Student: The target is a rhodanese-like domain-containing protein from Dehalococcoidia.

Target sequence: MDNYDIPKITSKELKEALDAGKEFVIIDNRPPAQYREEHIPGAINIHLNTTGDPFERQLTFMSLPADKPVVVYCDCSDESGSLQMASEIRNYRYEIKDVSALILGISQWKGLGYPVAQSES

Starting nanobody, numbered sequentially along the chain: QVQLQESGGGLVQAGGSLRLSCAASGRTDLIKVMAWFRQTPGKEREFVAAIVRSNSSTLYADSVKGRLTISRGNAKNTVSLQMNVLKPDDTAVYYCAALIQLPGEVRLYWGQGTQVTVSS

Predicted complex (target, then binder):
């Protein structure tokens, strides 16, 4: 996959946009246990770094809303996992204009003191 | 724990029509997407069509767009694939698939498949 063209945004940019009422599909690409423990409020979990079934991934991306920007995050320092998933989403869903990766993932979000949520079991 | 059963496959002449059906049972309350895939011997399984449960949005592979239609079936938790203007290239085993969305997790379940054969 070629992820050179995927834009990145900061946690501050995302938080400001959310506070201004802009809606996002926020994707947490981390393993489910980490997602359940804490995640950006409103995020859904789609874990990229397993040997996952390509059809499972394909259908998952097909189920995403078409009318909202997408931001993908992980906890990796170079955004490699989130960039890869963002590239996949753009390939399956070319009609979604804004697909981006969150710089420094949930670590930056937490470091700025922004709230996190927990998943109900 | 979703089980899927396809039906409606068979032999049809080119230009003809078939209607496939897929019934889901088990934890069907968690199904987010139902879909059809197909596979010919020696080739990779390929996407055909999907329907999103929450809003009935549909998606199609380019090769079938305009000829094949996925829709919700008459029975609860059933989807249909109406296949019109069939071509020999549509010959394949057709598989029903269901994507189950849990908090933080997805799972994909497959049916056993139904054969569609389009004779020239």
């Amino acid at each position: 996959m070629d992820n050179y063209d995927i834009p990145k945004i900061t946690s501050k940019e995302l938080k400001e946009a959310l506070d201004a009422g802009k809606e996002f599909v926020i994707i947490d690409n981390r393993p489910p246990a980490q997602y359940r423990e804490e995640h950006i409020p409103g995020a859904i979990n789609i874990h990229l770094n397993t040997t996952g079934d390509p059809f499972e991934r394909q259908l998952t991306f097909m189920s995403l809303p078409a009318d909202k920007p997408v931001v993908v995050y992980c906890d990796c320092s170079d955004e490699s996992g989130s960039l890869q998933m963002a590239s996949e989403i753009r390939n399956y869903r070319y009609e979604i204009k804004d697909v981006s990766a969150l710089i420094l993932g949930i670590s930056q979000w937490k470091g700025l003191g922004y709230p996190v949520a927990q998943s109900e079991s | 724990q979703v089980q899927l059963q396809e039906s409606g496959g068979g032999l049809v002449q080119a230009g003809g029509s078939l209607r496939l059906s897929c019934a889901a049972s088990g934890r069907t309350d968690l199904i987010k997407v139902m879909a059809w895939f197909r596979q010919t011997p020696g080739k990779e399984r390929e996407f055909v069509a999907a329907i999103v449960r929450s809003n009935s949005s549909t998606l199609y592979a380019d090769s079938v767009k305009g000829r094949l239609t996925i829709s919700r079936g008459n029975a609860k938790n059933t989807v249909s694939l109406q296949m019109n203007v069939l071509k020999p290239d549509d010959t394949a085993v057709y598989y029903c698939a269901a994507l189950i969305q849990l908090p933080g997790e997805v799972r994909l379940y497959w049916g056993q498949g139904t054969q569609v054969t389009v004779s020239s």

Every structure and outcome here is computed rather than measured.

Would the binder mutations V33A+G104S+L108I likely compromise its hold on the target?

Tutor: Yes, likely severely. Binder V33 rests on target S63, G104 grazes the surface, and L108 lies against target F55 and E56. The variant has no reliable pose, so the cause is unclear. The start remains the incumbent, our best design so far.

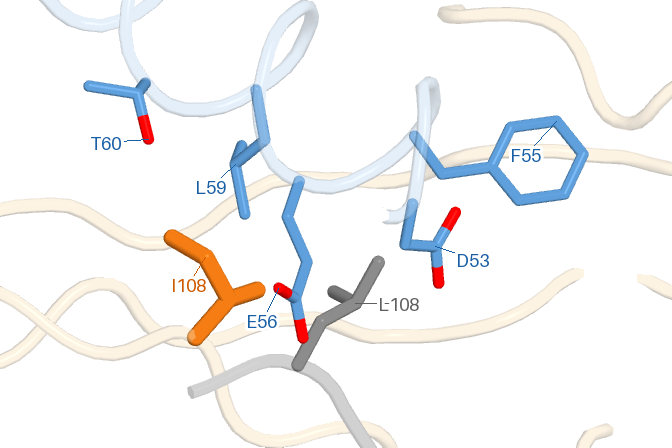
Binder L108I near target F55, E56 and L59, with the old side chain gray, the new one orange and target residues blue. Dashes in these pictures mark polar contacts in a single prediction; the text counts only contacts that most of the models share.

Student: In what direction, if any, would A35P+L99I move binding?

Tutor: Sharply downward, in the prediction. Both original residues contact target L59, on a helix, and the variant cannot be placed confidently. Proline may distort the binder's strand, or isoleucine's branching may fit poorly.

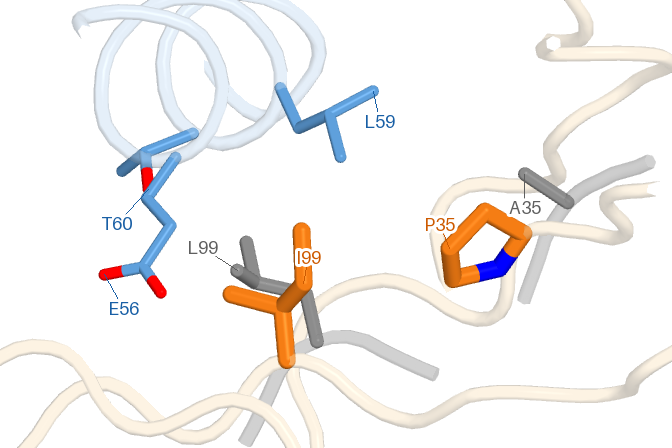
Binder A35P+L99I beside target E56, L59 and T60.

Student: What is the expected affinity change for R107L+L108R?

Tutor: A large decrease, with no dependable pose. Binder R107 only brushes target E56, so the likelier cost is putting a charge where L108 covers the ring of target F55.

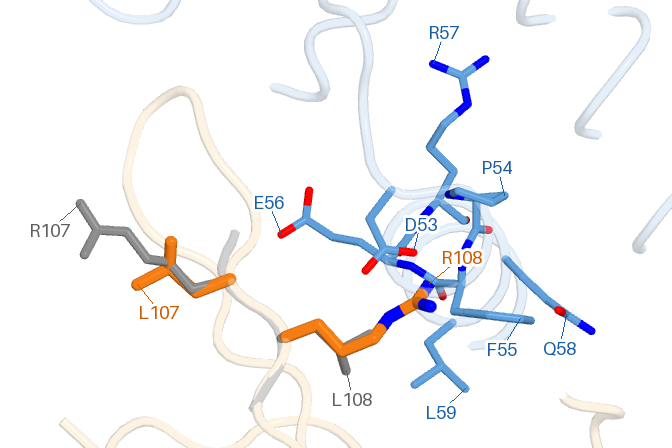
Binder R107L+L108R, overlaid on the incumbent's pose, near target F55 and E56.

Student: Would R107A+L108K likely compromise the hold?

Tutor: Yes, probably badly, and its placement is again uncertain. Although target E56 is acidic, a positive charge at binder 108 seems a poor substitute for leucine's nonpolar packing.

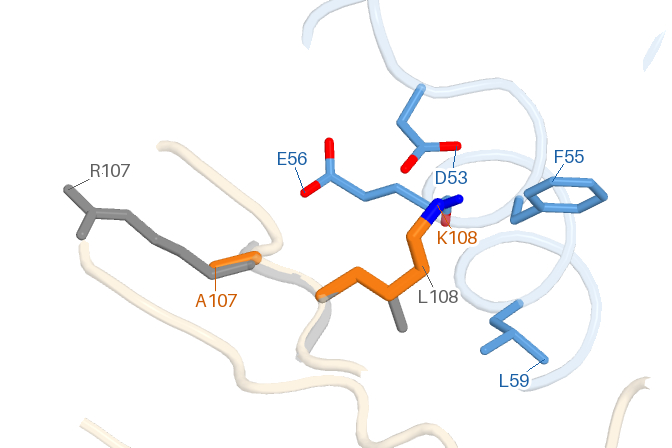
Binder R107A+L108K, overlaid on the incumbent's pose, near target D53, F55 and E56.

Student: Which way would K32E+L99R move binding?

Tutor: Far downward, as modelled. Binder K32 meets target S63, while L99 sits on target L59 and T60. Burying arginine there could be costly, but no trustworthy pose confirms it.

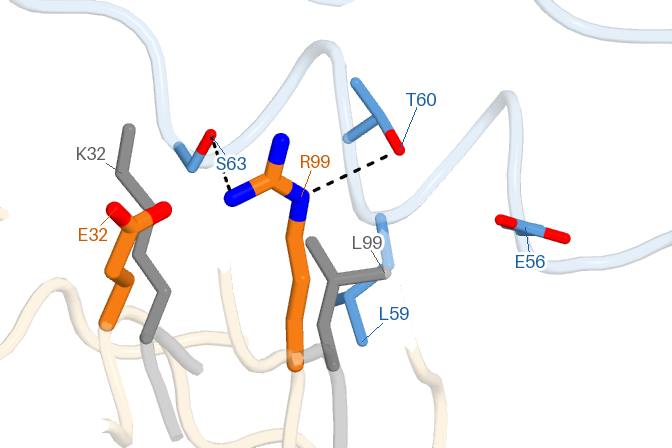
Binder K32E+L99R beside target L59, T60 and S63.

Student: What affinity change is expected for K32R+A50V+L99N+L108F?

Tutor: A large decrease. Both binder leucines on the target helix are replaced, one by a polar group and one by a ring. Either might spoil the fit, though the new contacts are unresolved.

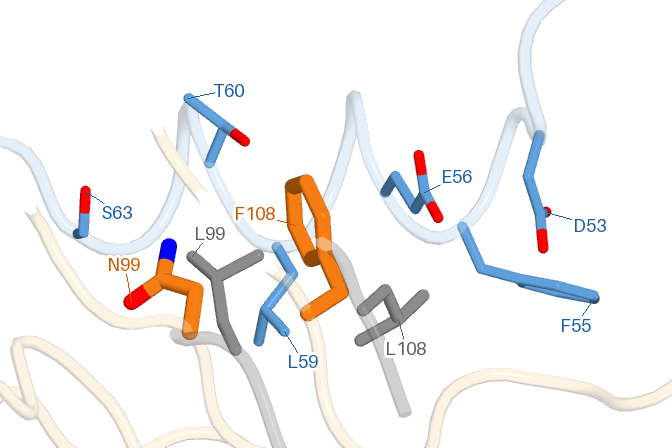
Binder L99N+L108F near target F55, E56, L59 and T60.

Student: Would Q101M+V106F+R107K likely compromise the hold?

Tutor: Unlikely; it would probably tighten greatly. Binder V106 hardly reaches the target, whereas F106 settles against target I44, I46 and T60. M101 also meets target I44, and K107 makes no lasting contact. Elsewhere, binder G104 gains a backbone-to-backbone hydrogen bond with target N45, E105 reaches target Y35, and V52 picks up target M62 as binder F47 lets go.

Covering the hydrophobic strand residues plausibly drives the gain, although no mutation is isolated. This becomes the incumbent.

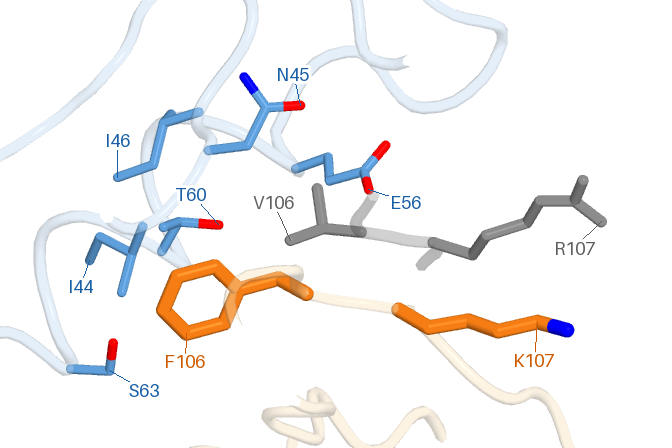
Binder V106F+R107K near target I44, N45, I46 and T60.

Student: In what direction would L59D+G104M+F106T move binding?

Tutor: Steeply downward, by prediction. Binder D59 keeps target M62 and adds a hydrogen bond to target Y92, but T106 trades the ring's contacts for target E56. M104 touches target P32 and R36 instead of bonding to N45, and binder E105 loses its salt bridge with target R36. The new contacts apparently cannot repay those losses.

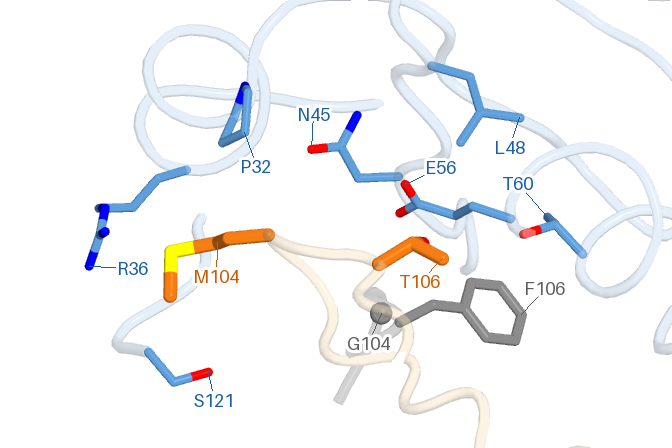
Binder G104M+F106T near target P32, R36, N45 and E56.

Student: What is the expected affinity change for K32R+G104V?

Tutor: A large decrease. Binder 32 skims target S63 either way, which points suspicion at 104. Valine leans on target Y35, but the bond to target N45 disappears, along with binder E105's contacts. Glycine, having no side chain, probably lets the two backbones approach closely.

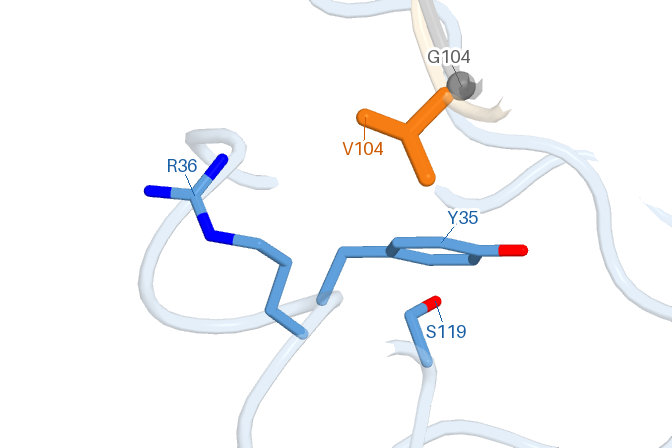
Binder G104V near target Y35 and R36, with the old binder overlaid on the new pose.

Student: Would G104H+E105L+L108Y likely compromise the hold?

Tutor: Yes, likely by a wide margin. It replaces the glycine bonded to target N45, the acid paired with target R36, and a leucine now touching target D53. Any could matter, and no reliable pose separates them.

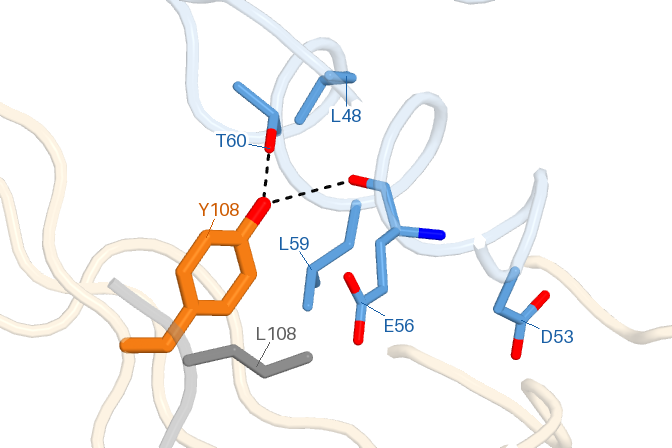
Binder L108Y beside target D53, E56 and L59.

Student: Which way would V52Y+G104F move binding?

Tutor: Strongly downward, as computed. The rings may crowd target M62, where binder V52 sits, or disrupt the backbone pairing with target N45. The variant's placement is too uncertain to tell.

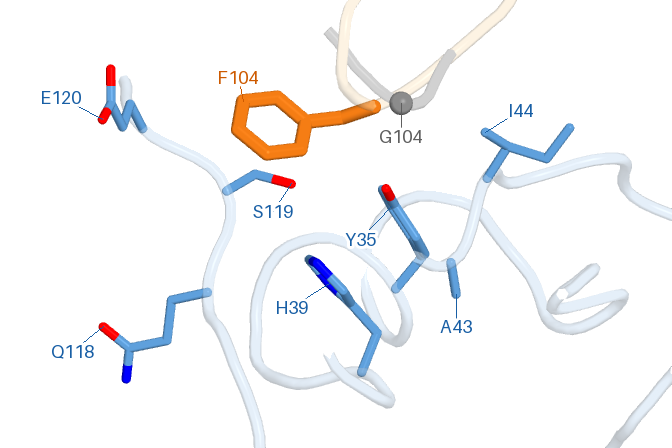
Binder G104F, overlaid on the incumbent's pose, near target Y35, I44 and S119.

Student: What affinity change is expected for V33I+P103M?

Tutor: An increase. With one more carbon, binder I33 keeps target S63 and adds L59 and M62. M103 reaches target S119 and E120, where proline has no stable contact. Binder L108 and W110 leave target D53, but the added packing seems to outweigh that. Both mutations join the incumbent.

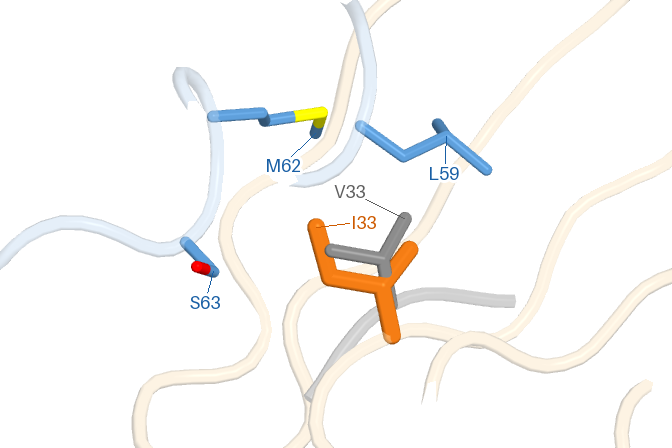
Binder V33I beside target L59, M62 and S63.

Student: Would I33W+G104D+F106Y likely compromise the hold?

Tutor: Yes, probably severely, leaving no credible pose. Tryptophan may overfill the space by the target helix, aspartate replaces the glycine paired with target N45, and tyrosine could bring a hydroxyl against nonpolar target I44 and I46.

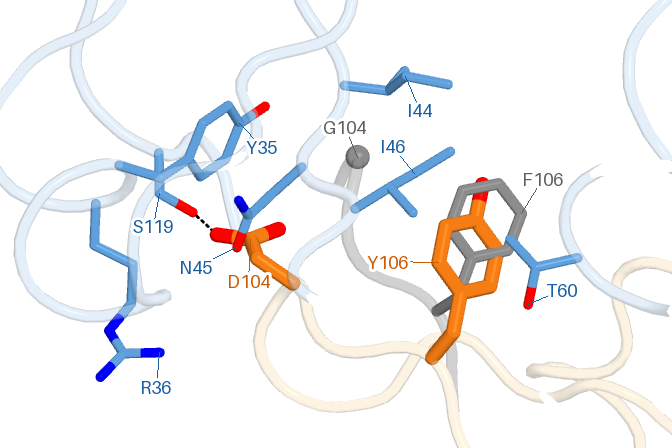
Binder G104D+F106Y near target Y35, I44, N45 and I46.

Student: In what direction would L30G+M34V+V52K+I100L move binding?

Tutor: Upward, in the prediction. Binder V52 simply rests on target M62, whereas K52 hydrogen-bonds to the backbone of target M62 and L64 and lies along S63. Lysine's long reach suits backbone carbonyls, apparently despite the like charge of target R93 nearby. The other three positions make no persistent contact but could shape the loops, so credit is uncertain. All four mutations enter the incumbent.

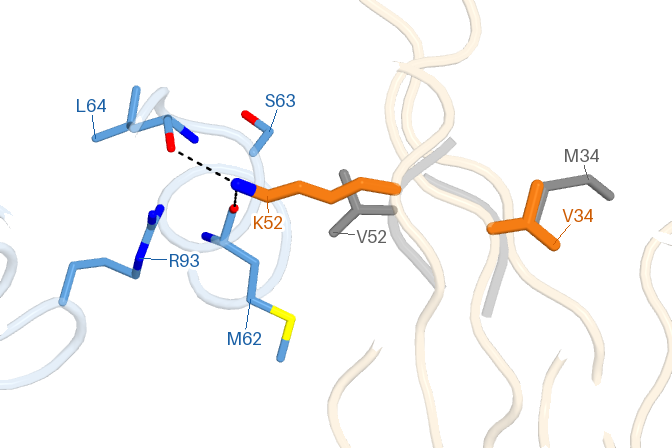
Binder M34V+V52K with target M62, S63, L64 and R93.

Student: What is the expected affinity change for I33R+M101E+G104I+L108F?

Tutor: A large decrease, without a dependable pose. Charges replace nonpolar residues near target L59 and I44, the binder's glycine is lost, and its leucine on target F55 grows bulkier. This round cannot apportion the blame.

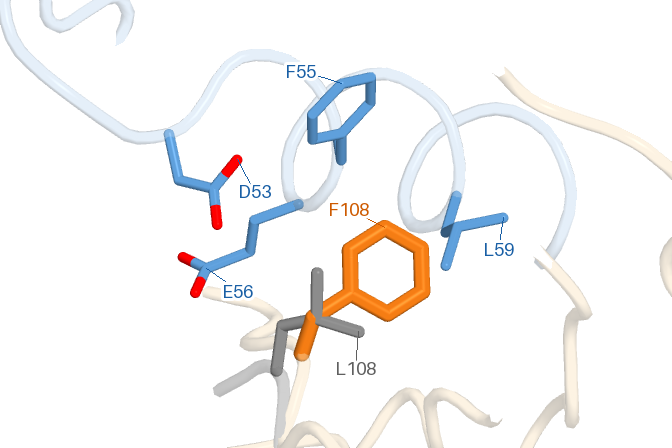
Binder L108F, overlaid on the incumbent's pose, near target F55, E56 and L59.

Student: Would A35V+M103H+F106I likely compromise the hold?

Tutor: Yes, likely by a lot. Binder V35 and F47 gain target F55, but binder R45 and L108 lose it. H103 and I106 only graze surfaces that methionine and phenylalanine cover, suggesting that reach and shape matter alongside hydrophobicity.

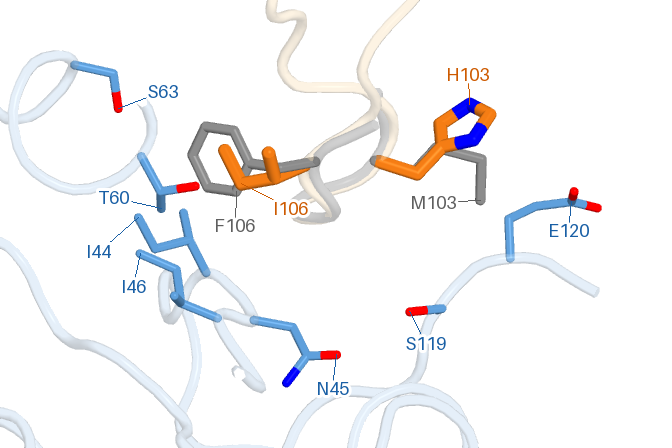
Binder M103H+F106I near target I44, I46, T60 and S119.

Student: Which way would L59F+G104Y move binding?

Tutor: Far downward, as modelled. Binder F59 keeps target M62 and adds R93, while Y104 exchanges the bond to target N45 for contact with Y35. Binder I33, K52 and M103 each lose a contact too. As with valine at 104, touching target Y35 seems a poor trade.

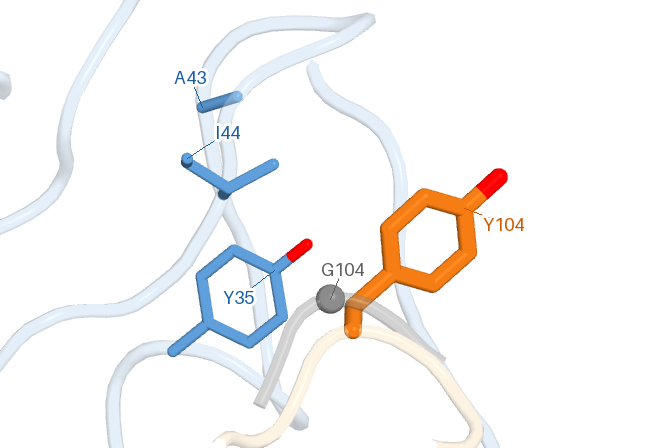
Binder G104Y beside target Y35, A43 and I44.

Student: Which design comes out best?

Tutor: The incumbent from round 14, predicted to bind far better than the start, with a confidently modelled interface. It carries L30G+V33I+M34V+V52K+I100L+Q101M+P103M+V106F+R107K.

Final sequence: QVQLQESGGGLVQAGGSLRLSCAASGRTDGIKIVAWFRQTPGKEREFVAAIKRSNSSTLYADSVKGRLTISRGNAKNTVSLQMNVLKPDDTAVYYCAALLMLMGEFKLYWGQGTQVTVSS

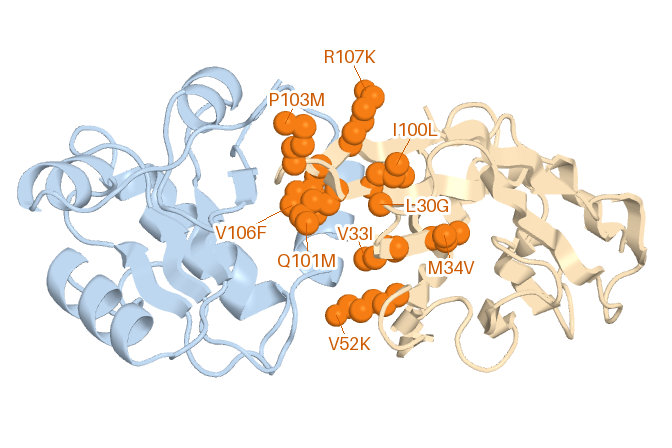
The final complex, with the target pale blue, the binder pale orange and side chains that differ from the start as orange spheres.

Student: What does this target want from a binder?

Tutor: The predictions favor nonpolar cover over target F55, L59 and M62, supplied by binder I33, A35, L99 and L108 with framework F37, F47 and W110. In the binder's CDR3 loop, they favor phenylalanine at 106 against target I44 and I46, glycine at 104 for the backbone bond to target N45, and glutamate at 105 facing target R36. Long, flexible side chains appear to suit the target's loops, with binder K52 donating hydrogen bonds and M103 adding packing.

They argue against any side chain at binder 104, replacing F106 or the leucines at 99 and 108, and charge or great bulk at 33. Since every round combines mutations, each of these preferences remains an inference.